Mutating an antibody Fv against an Aquimarina lipocalin-like protein

The starting design is an antibody Fv that sits across several strands and loops of a lipocalin-like domain-containing protein from Aquimarina. All structures and binding changes here are computed predictions, with nothing measured in the lab.

Target: MKKFIPLILIPLLCTFSCSNDDDAIADPDLLGKWQLIEQLVDPGDGSGTFQPVNSDLELEFLPAGVLQVSNGTLCLITIGGEGDSTESYSIDENVITVDCGNSTNISFEIKEGRLFLYFPCIEGCAQKYQKLP

Starting design: VH: EVQLVQSGAEVKKPGASVKVSCKASGYTFIFKSIHWVRQAPGQGLEWIGYILPKRSPTTYRRKFQGRVTMTADTSTSTVYMELSSLRSEDTAVYYCARNERGGPGLAYWGQGTLVTVSS VL: DVQVTQSPSSLSASVGDRVTITCRSSQSLEDLGDYADLSWYLHKPGKAPQLLIYEVSTRASGVPDRFSGSGSGTDFTLTISSLQPEDFATYYCQQLVLYSSTFGQGTKVEIK

Here is the predicted structure of the unmutated complex.
Amino acid sequence: MKKFIPLILIPLLCTFSCSNDDDAIADPDLLGKWQLIEQLVDPGDGSGTFQPVNSDLELEFLPAGVLQVSNGTLCLITIGGEGDSTESYSIDENVITVDCGNSTNISFEIKEGRLFLYFPCIEGCAQKYQKLP
Amino acid sequence: EVQLVQSGAEVKKPGASVKVSCKASGYTFIFKSIHWVRQAPGQGLEWIGYILPKRSPTTYRRKFQGRVTMTADTSTSTVYMELSSLRSEDTAVYYCARNERGGPGLAYWGQGTLVTVSS
Amino acid sequence: DVQVTQSPSSLSASVGDRVTITCRSSQSLEDLGDYADLSWYLHKPGKAPQLLIYEVSTRASGVPDRFSGSGSGTDFTLTISSLQPEDFATYYCQQLVLYSSTFGQGTKVEIK
Repeated sequence: MKKFIPLILIPLLCTFSCSNDDDAIADPDLLGKWQLIEQLVDPGDGSGTFQPVNSDLELEFLPAGVLQVSNGTLCLITIGGEGDSTESYSIDENVITVDCGNSTNISFEIKEGRLFLYFPCIEGCAQKYQKLP
Repeated sequence: EVQLVQSGAEVKKPGASVKVSCKASGYTFIFKSIHWVRQAPGQGLEWIGYILPKRSPTTYRRKFQGRVTMTADTSTSTVYMELSSLRSEDTAVYYCARNERGGPGLAYWGQGTLVTVSS
Repeated sequence: DVQVTQSPSSLSASVGDRVTITCRSSQSLEDLGDYADLSWYLHKPGKAPQLLIYEVSTRASGVPDRFSGSGSGTDFTLTISSLQPEDFATYYCQQLVLYSSTFGQGTKVEIK
């Protein structure tokens, strides 16, 4: 009966796993800065299309579910304004949660290199963002 | 003809969850929000929140934050409202309702679903 | 949260009476433009609520013209010009502001 001696590589396992416990798993495509470029407002029949906007509204997705909003607000669909805020997001649910007096949950996705935010408008509305360098 | 048809009555114990369904027909499901409104015995109407089925963004009344989840299944034209950590004061008739075109007026209502929370 | 208060909480009336119900909001609708609206509902036990008025003064389809809505700012009124037997019910105002909705506590209209 031969003794098995194959697992000499075990000593290195702990060093890789233990050193990475402090960081949340990040989505490299999502993290970073995004600028508002287009907006859609639908009259309730699906006829709405994205239209270009001129906006300084900027989002920065940071690790650990932190979202920075600059030059505006996400409490309602708008193309900008004054004010900054810190909000939260969930990668698992693809949701930004904003406290605007109620719990407002904005759905998001990345599609073809653009970030889309879907607001809880009664009849549908969305924003499209471009990734910044 | 717009119709909203809800799931049947439920009896639950405190601490459980309930999930009420609302099947919509007679319009293009994804473009109109579905609201949830409840009435406890001897009380007035209480708005819970709404969902837009297209991409499922939601808004919830703050008092329900963390306990309510609304979802939509576009393949069945059905909205769900799940309320967790049930208490006796959650005993109510739960309604789904859809807005009128162009505004928040709730013109179309489901038949209501009685949820009873008792020990 | 926006608070909405109805007055009175209940009233007794006879068929043919004019009935007036008021709704006061803690926040002015005019300040918010398209992000604010006010509606009125009728509710009877065992039935779903019925939309009567939306956009402050627009009657919903099929609602008799004895029902009218008015108001601006923070103060709104539902008027029933000549009460009918089918109008004995509880009435609610509803305000929508910034994706958020609130019902008033209700006004019960009872037969005298």

Binder residues carry H: or L: for the heavy or light chain and are numbered sequentially along each; unprefixed residues are the target's. CDR-H2 lies along the strand containing Asn105 and Ser107, while H:Ser33, H:Tyr50, H:Asn99, H:Pro104 and L:Leu96 gather around Ile122 on a neighbouring loop. The light chain also covers Leu76. Each mutant is made from, and compared with, the incumbent, meaning the best design so far.

H:S33D in CDR-H1 makes predicted affinity far lower. The serine rests against Ile122 and hydrogen bonds to its backbone through both main chain and side chain. The mutant cannot be placed reliably on the target, plausibly because this snug site has little room for a larger, charged group.

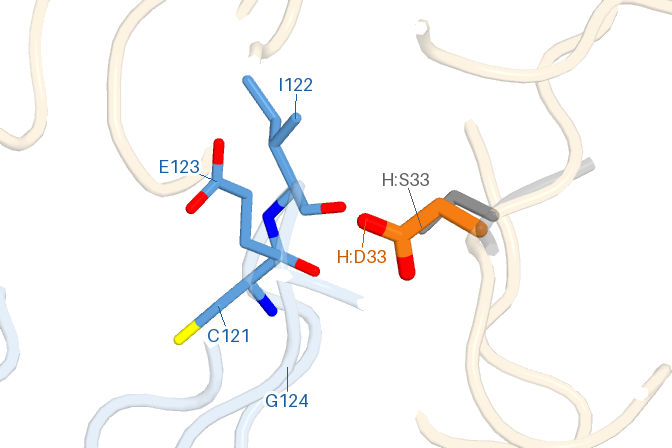
H:S33D beside Ile122 and Glu123, with the old side chain gray, the new one orange and target residues blue. These views use one predicted model apiece and draw its polar contacts as dashes; the discussion ignores those that don't recur across predictions.

The double mutant H:K32Y, H:R55Q is expected to be a weaker binder. H:Lys32 pairs with Glu123, whereas tyrosine only grazes Ile122. Glutamine keeps the arginine's backbone bond to Ser107 and contact with Tyr118, but not its salt bridge to Glu109. Removing two positive charges near acidic residues may be the cost, though neither mutation can be singled out.

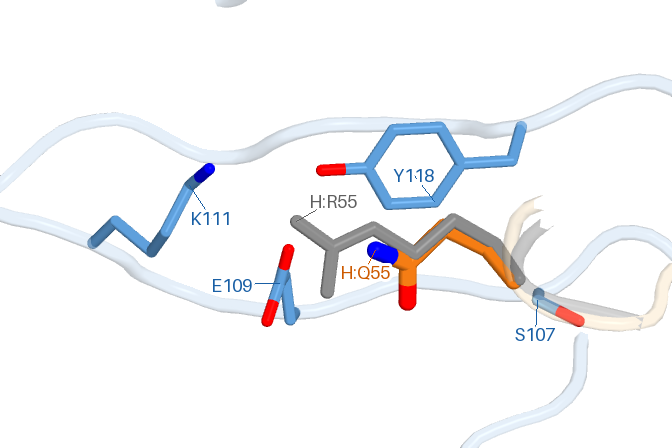
H:R55Q with Ser107, Glu109, Lys111 and Tyr118.

With H:F31E and L:Y99W, predicted affinity is about the same. Glutamate gives up the phenylalanine's packing against Gly44, Asp45 and Gly46. In CDR-L3, tryptophan loses the tyrosine's hydrogen bond to the Ile77 backbone, but its larger ring also reaches Thr104 and Phe119. These changes may offset each other, or each may matter little.

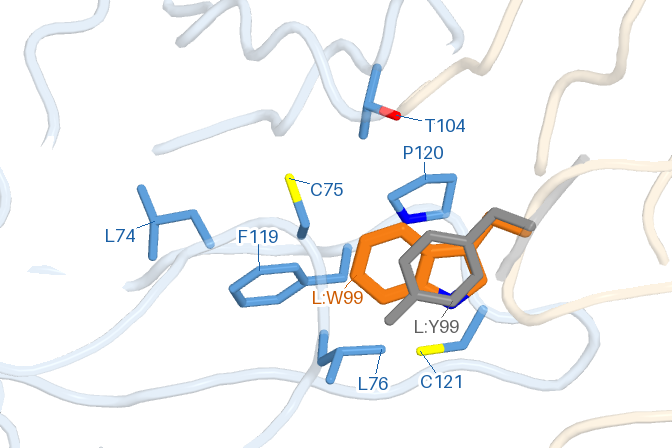
L:Y99W among Cys75, Leu76, Thr104, Phe119 and Pro120.

Combining H:S56F with H:N99V gives a design predicted to bind far more weakly. H:Ser56 only brushes Ser107, and H:Asn99 in CDR-H3 lies against Ile122. No trustworthy pose emerges for the mutant, so there are no new contacts to read. A bulky ring could crowd CDR-H2, or branched valine could disturb the fit around Ile122.

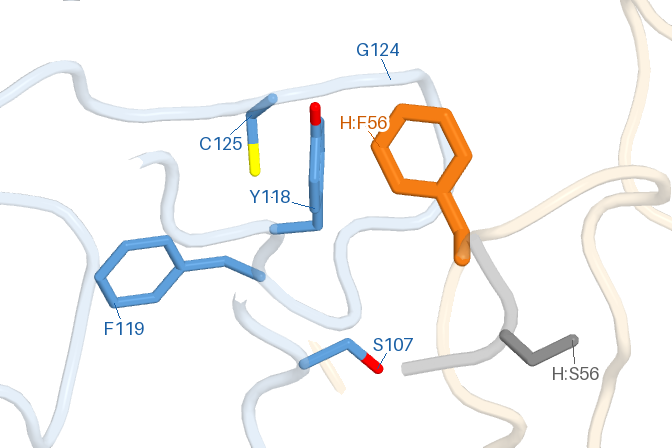
H:S56F near Ser107, Tyr118 and Phe119.

H:F31L alone leaves predicted affinity essentially unchanged. Leucine still covers Asp45 and Gly46 and loses only Gly44, which suggests that this loop does not need an aromatic partner. The starting design remains the incumbent.

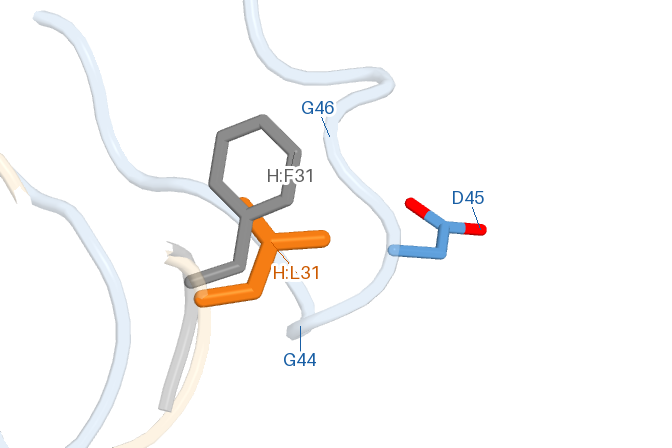
H:F31L beside Gly44, Asp45 and Gly46.

The pair H:G102A and L:Y35H is predicted to bind about as tightly as the incumbent. The glycine's backbone bond to Glu123 disappears. In CDR-L1, the shorter histidine loses the tyrosine's hydrogen bond to the Ile77 backbone and scarcely reaches Leu76. The contacts do not explain why these losses are tolerated.

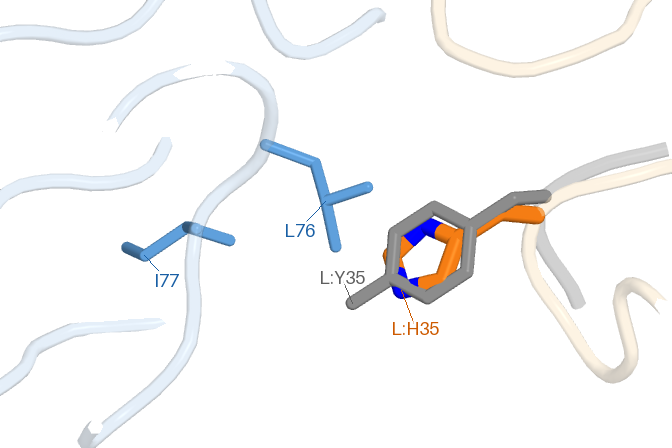
L:Y35H next to Leu76 and Ile77.

For L:S100N in CDR-L3, predicted affinity is higher, and this mutant becomes the incumbent. Both serine and asparagine hydrogen bond to Asn102, so most of the change is next door. L:Tyr99 gains a backbone bond to Asn102 and contact with Cys100 while letting go of Leu76, Ile77 and Cys121, and L:Leu98 picks up Cys121. The loop may settle better in this background, though the mixed changes give no clear cause.

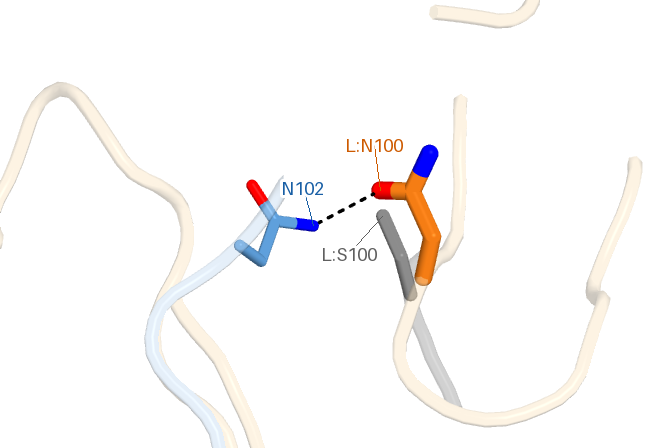
L:S100N beside Asn102.

Adding H:T58V and H:G102Y lowers predicted affinity. Valine has threonine's shape and keeps the backbone pairing with Asn105, but lacks the hydroxyl for the additional hydrogen bond. H:Tyr102 loses the glycine's bond to Glu123 and finds no steady partner. A new bond from H:Thr59 to Thr104 apparently does not compensate. Since the alanine mutant also lost the Glu123 bond, the missing hydroxyl or the tyrosine's bulk is a likelier cause.

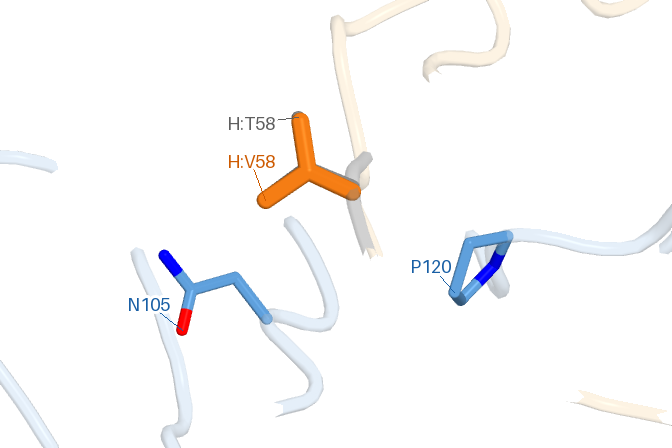
H:T58V with Asn105 and Pro120.

H:P57H in CDR-H2 is expected to be a far weaker binder. Histidine keeps the proline's contacts with Tyr118, Phe119 and Pro120 and even adds a hydrogen bond to the Phe119 backbone. On either side, however, the backbone bonds from H:Arg55 to Ser107 and from H:Thr58 to Asn105 vanish. The compact, rigid proline probably holds the loop in register with the target strand.

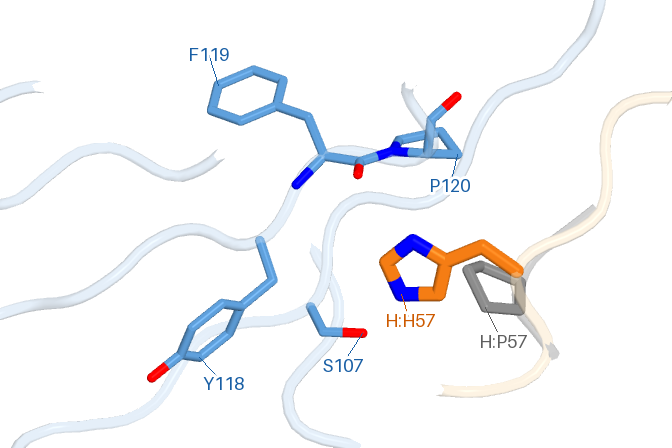
H:P57H near Ser107, Tyr118, Phe119 and Pro120, with the old binder laid onto the new pose.

The mutant carrying H:L52F and H:R55H is predicted to bind more tightly and takes over as incumbent. Leucine touches only Glu123, while phenylalanine spreads across Ile122, Glu123 and Gly124. Histidine retains the Ser107 and Tyr118 contacts, giving up the Glu109 salt bridge but also removing a positive charge close to Lys111. Broader packing and less repulsion could both contribute.

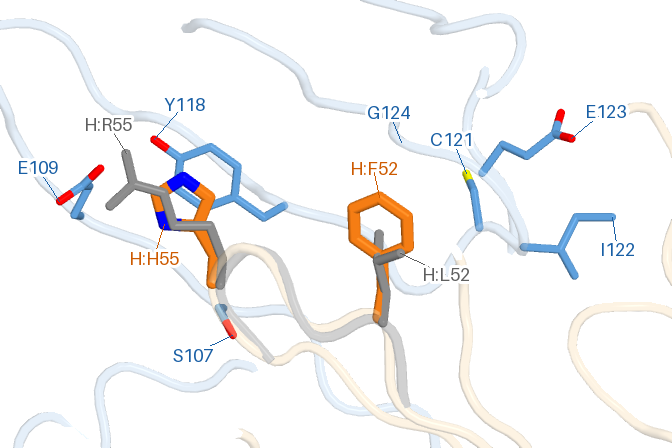
H:L52F and H:R55H with Ser107, Glu109, Tyr118 and the loop around Ile122.

Changing the same positions with H:F52T and H:H55F makes predicted affinity far lower. Threonine trades the ring's broad packing for a hydrogen bond to the Cys121 backbone, while H:Phe55 makes the same contacts as histidine. That points toward lost packing at H:52, although the mutations are not tested separately.

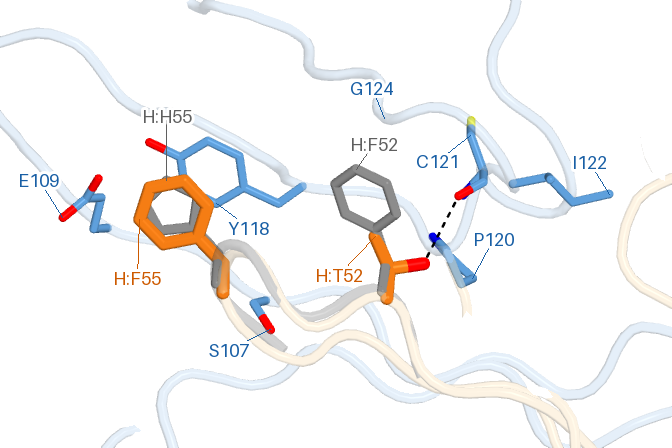
H:F52T and H:H55F with Ser107, Tyr118, Cys121 and Ile122.

The reversion L:N100S is expected to bind about as well as the incumbent. Serine still hydrogen bonds to Asn102, though it no longer lies as closely against it. Asparagine stays, but its earlier advantage is not evident with the new CDR-H2 and may depend on the background.

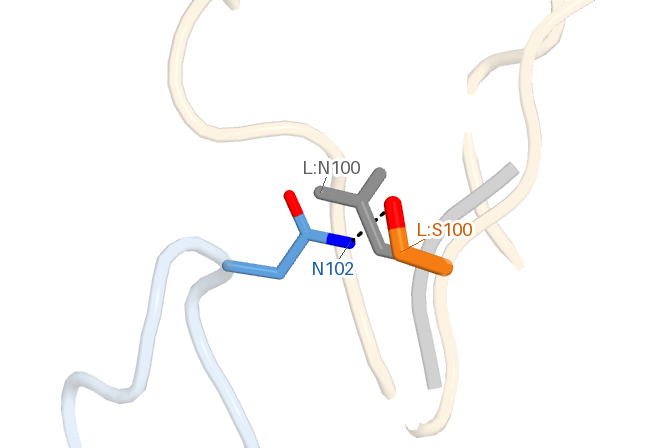
L:N100S beside Asn102.

Predicted affinity holds level with H:T59L. Threonine only skims Asn102, Ser103, Thr104 and Pro120. Leucine makes firmer contact with Asn102 and Pro120, but L:Tyr99 loses Pro120, so one contact may simply replace another. The incumbent keeps its threonine.

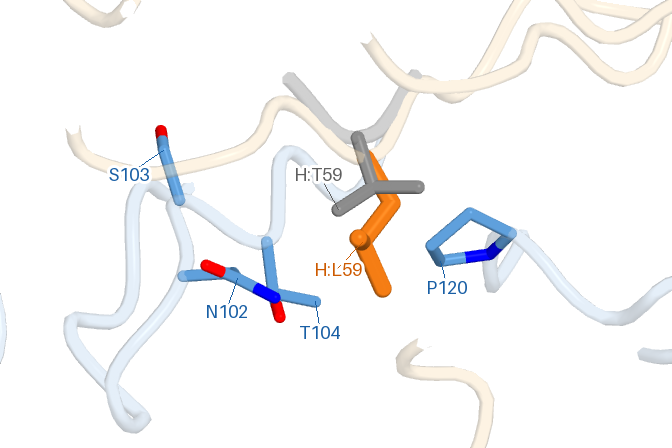
H:T59L among Asn102, Ser103, Thr104 and Pro120.

With H:S33K, the Fv is predicted to bind far more weakly. Lysine still touches Ile122 but loses the serine's hydrogen bonds to the Cys121 and Ile122 backbone, and both H:Tyr50 and H:Phe52 come away from Ile122. As with aspartate, a larger charged residue seems not to fit.

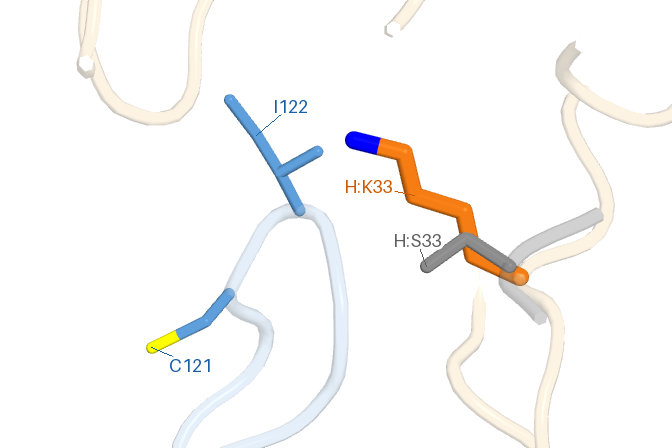
H:S33K beside Cys121 and Ile122.

The best design overall carries H:L52F, H:R55H and L:S100N. Its interface is modelled with confidence, and its predicted affinity is far higher than that of the start.

Final design: VH: EVQLVQSGAEVKKPGASVKVSCKASGYTFIFKSIHWVRQAPGQGLEWIGYIFPKHSPTTYRRKFQGRVTMTADTSTSTVYMELSSLRSEDTAVYYCARNERGGPGLAYWGQGTLVTVSS VL: DVQVTQSPSSLSASVGDRVTITCRSSQSLEDLGDYADLSWYLHKPGKAPQLLIYEVSTRASGVPDRFSGSGSGTDFTLTISSLQPEDFATYYCQQLVLYNSTFGQGTKVEIK

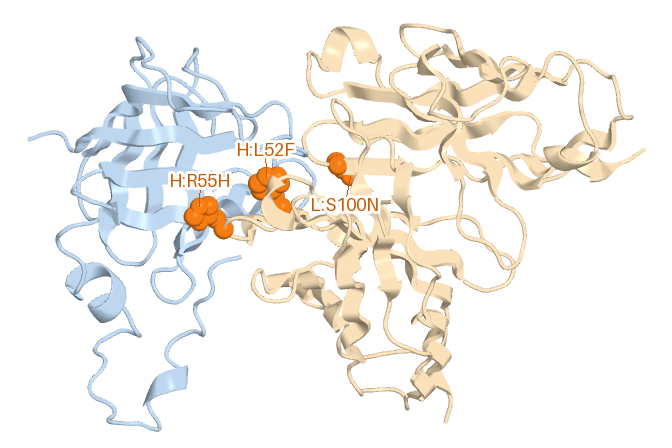
The final complex, with the target pale blue, the binder pale orange and side chains that differ from the start as orange spheres.

The predictions favor a binder that encloses Ile122 and keeps CDR-H2 bonded to the strand at Asn105 and Ser107. That means a small hydrogen-bonding serine at H:33 and proline at H:57. On the less direct evidence of paired mutations, it also means a broad aromatic ring at H:52, histidine alongside it at H:55, and threonine at H:58. A small polar residue at L:100 suits Asn102, while H:31, H:59, L:35 and L:99 tolerate the replacements tried. The things to avoid are a charge of either sign at H:33, the combinations of H:S56F with H:N99V and H:K32Y with H:R55Q, and any new hydrogen bond that comes at the expense of strand pairing or packing around Ile122.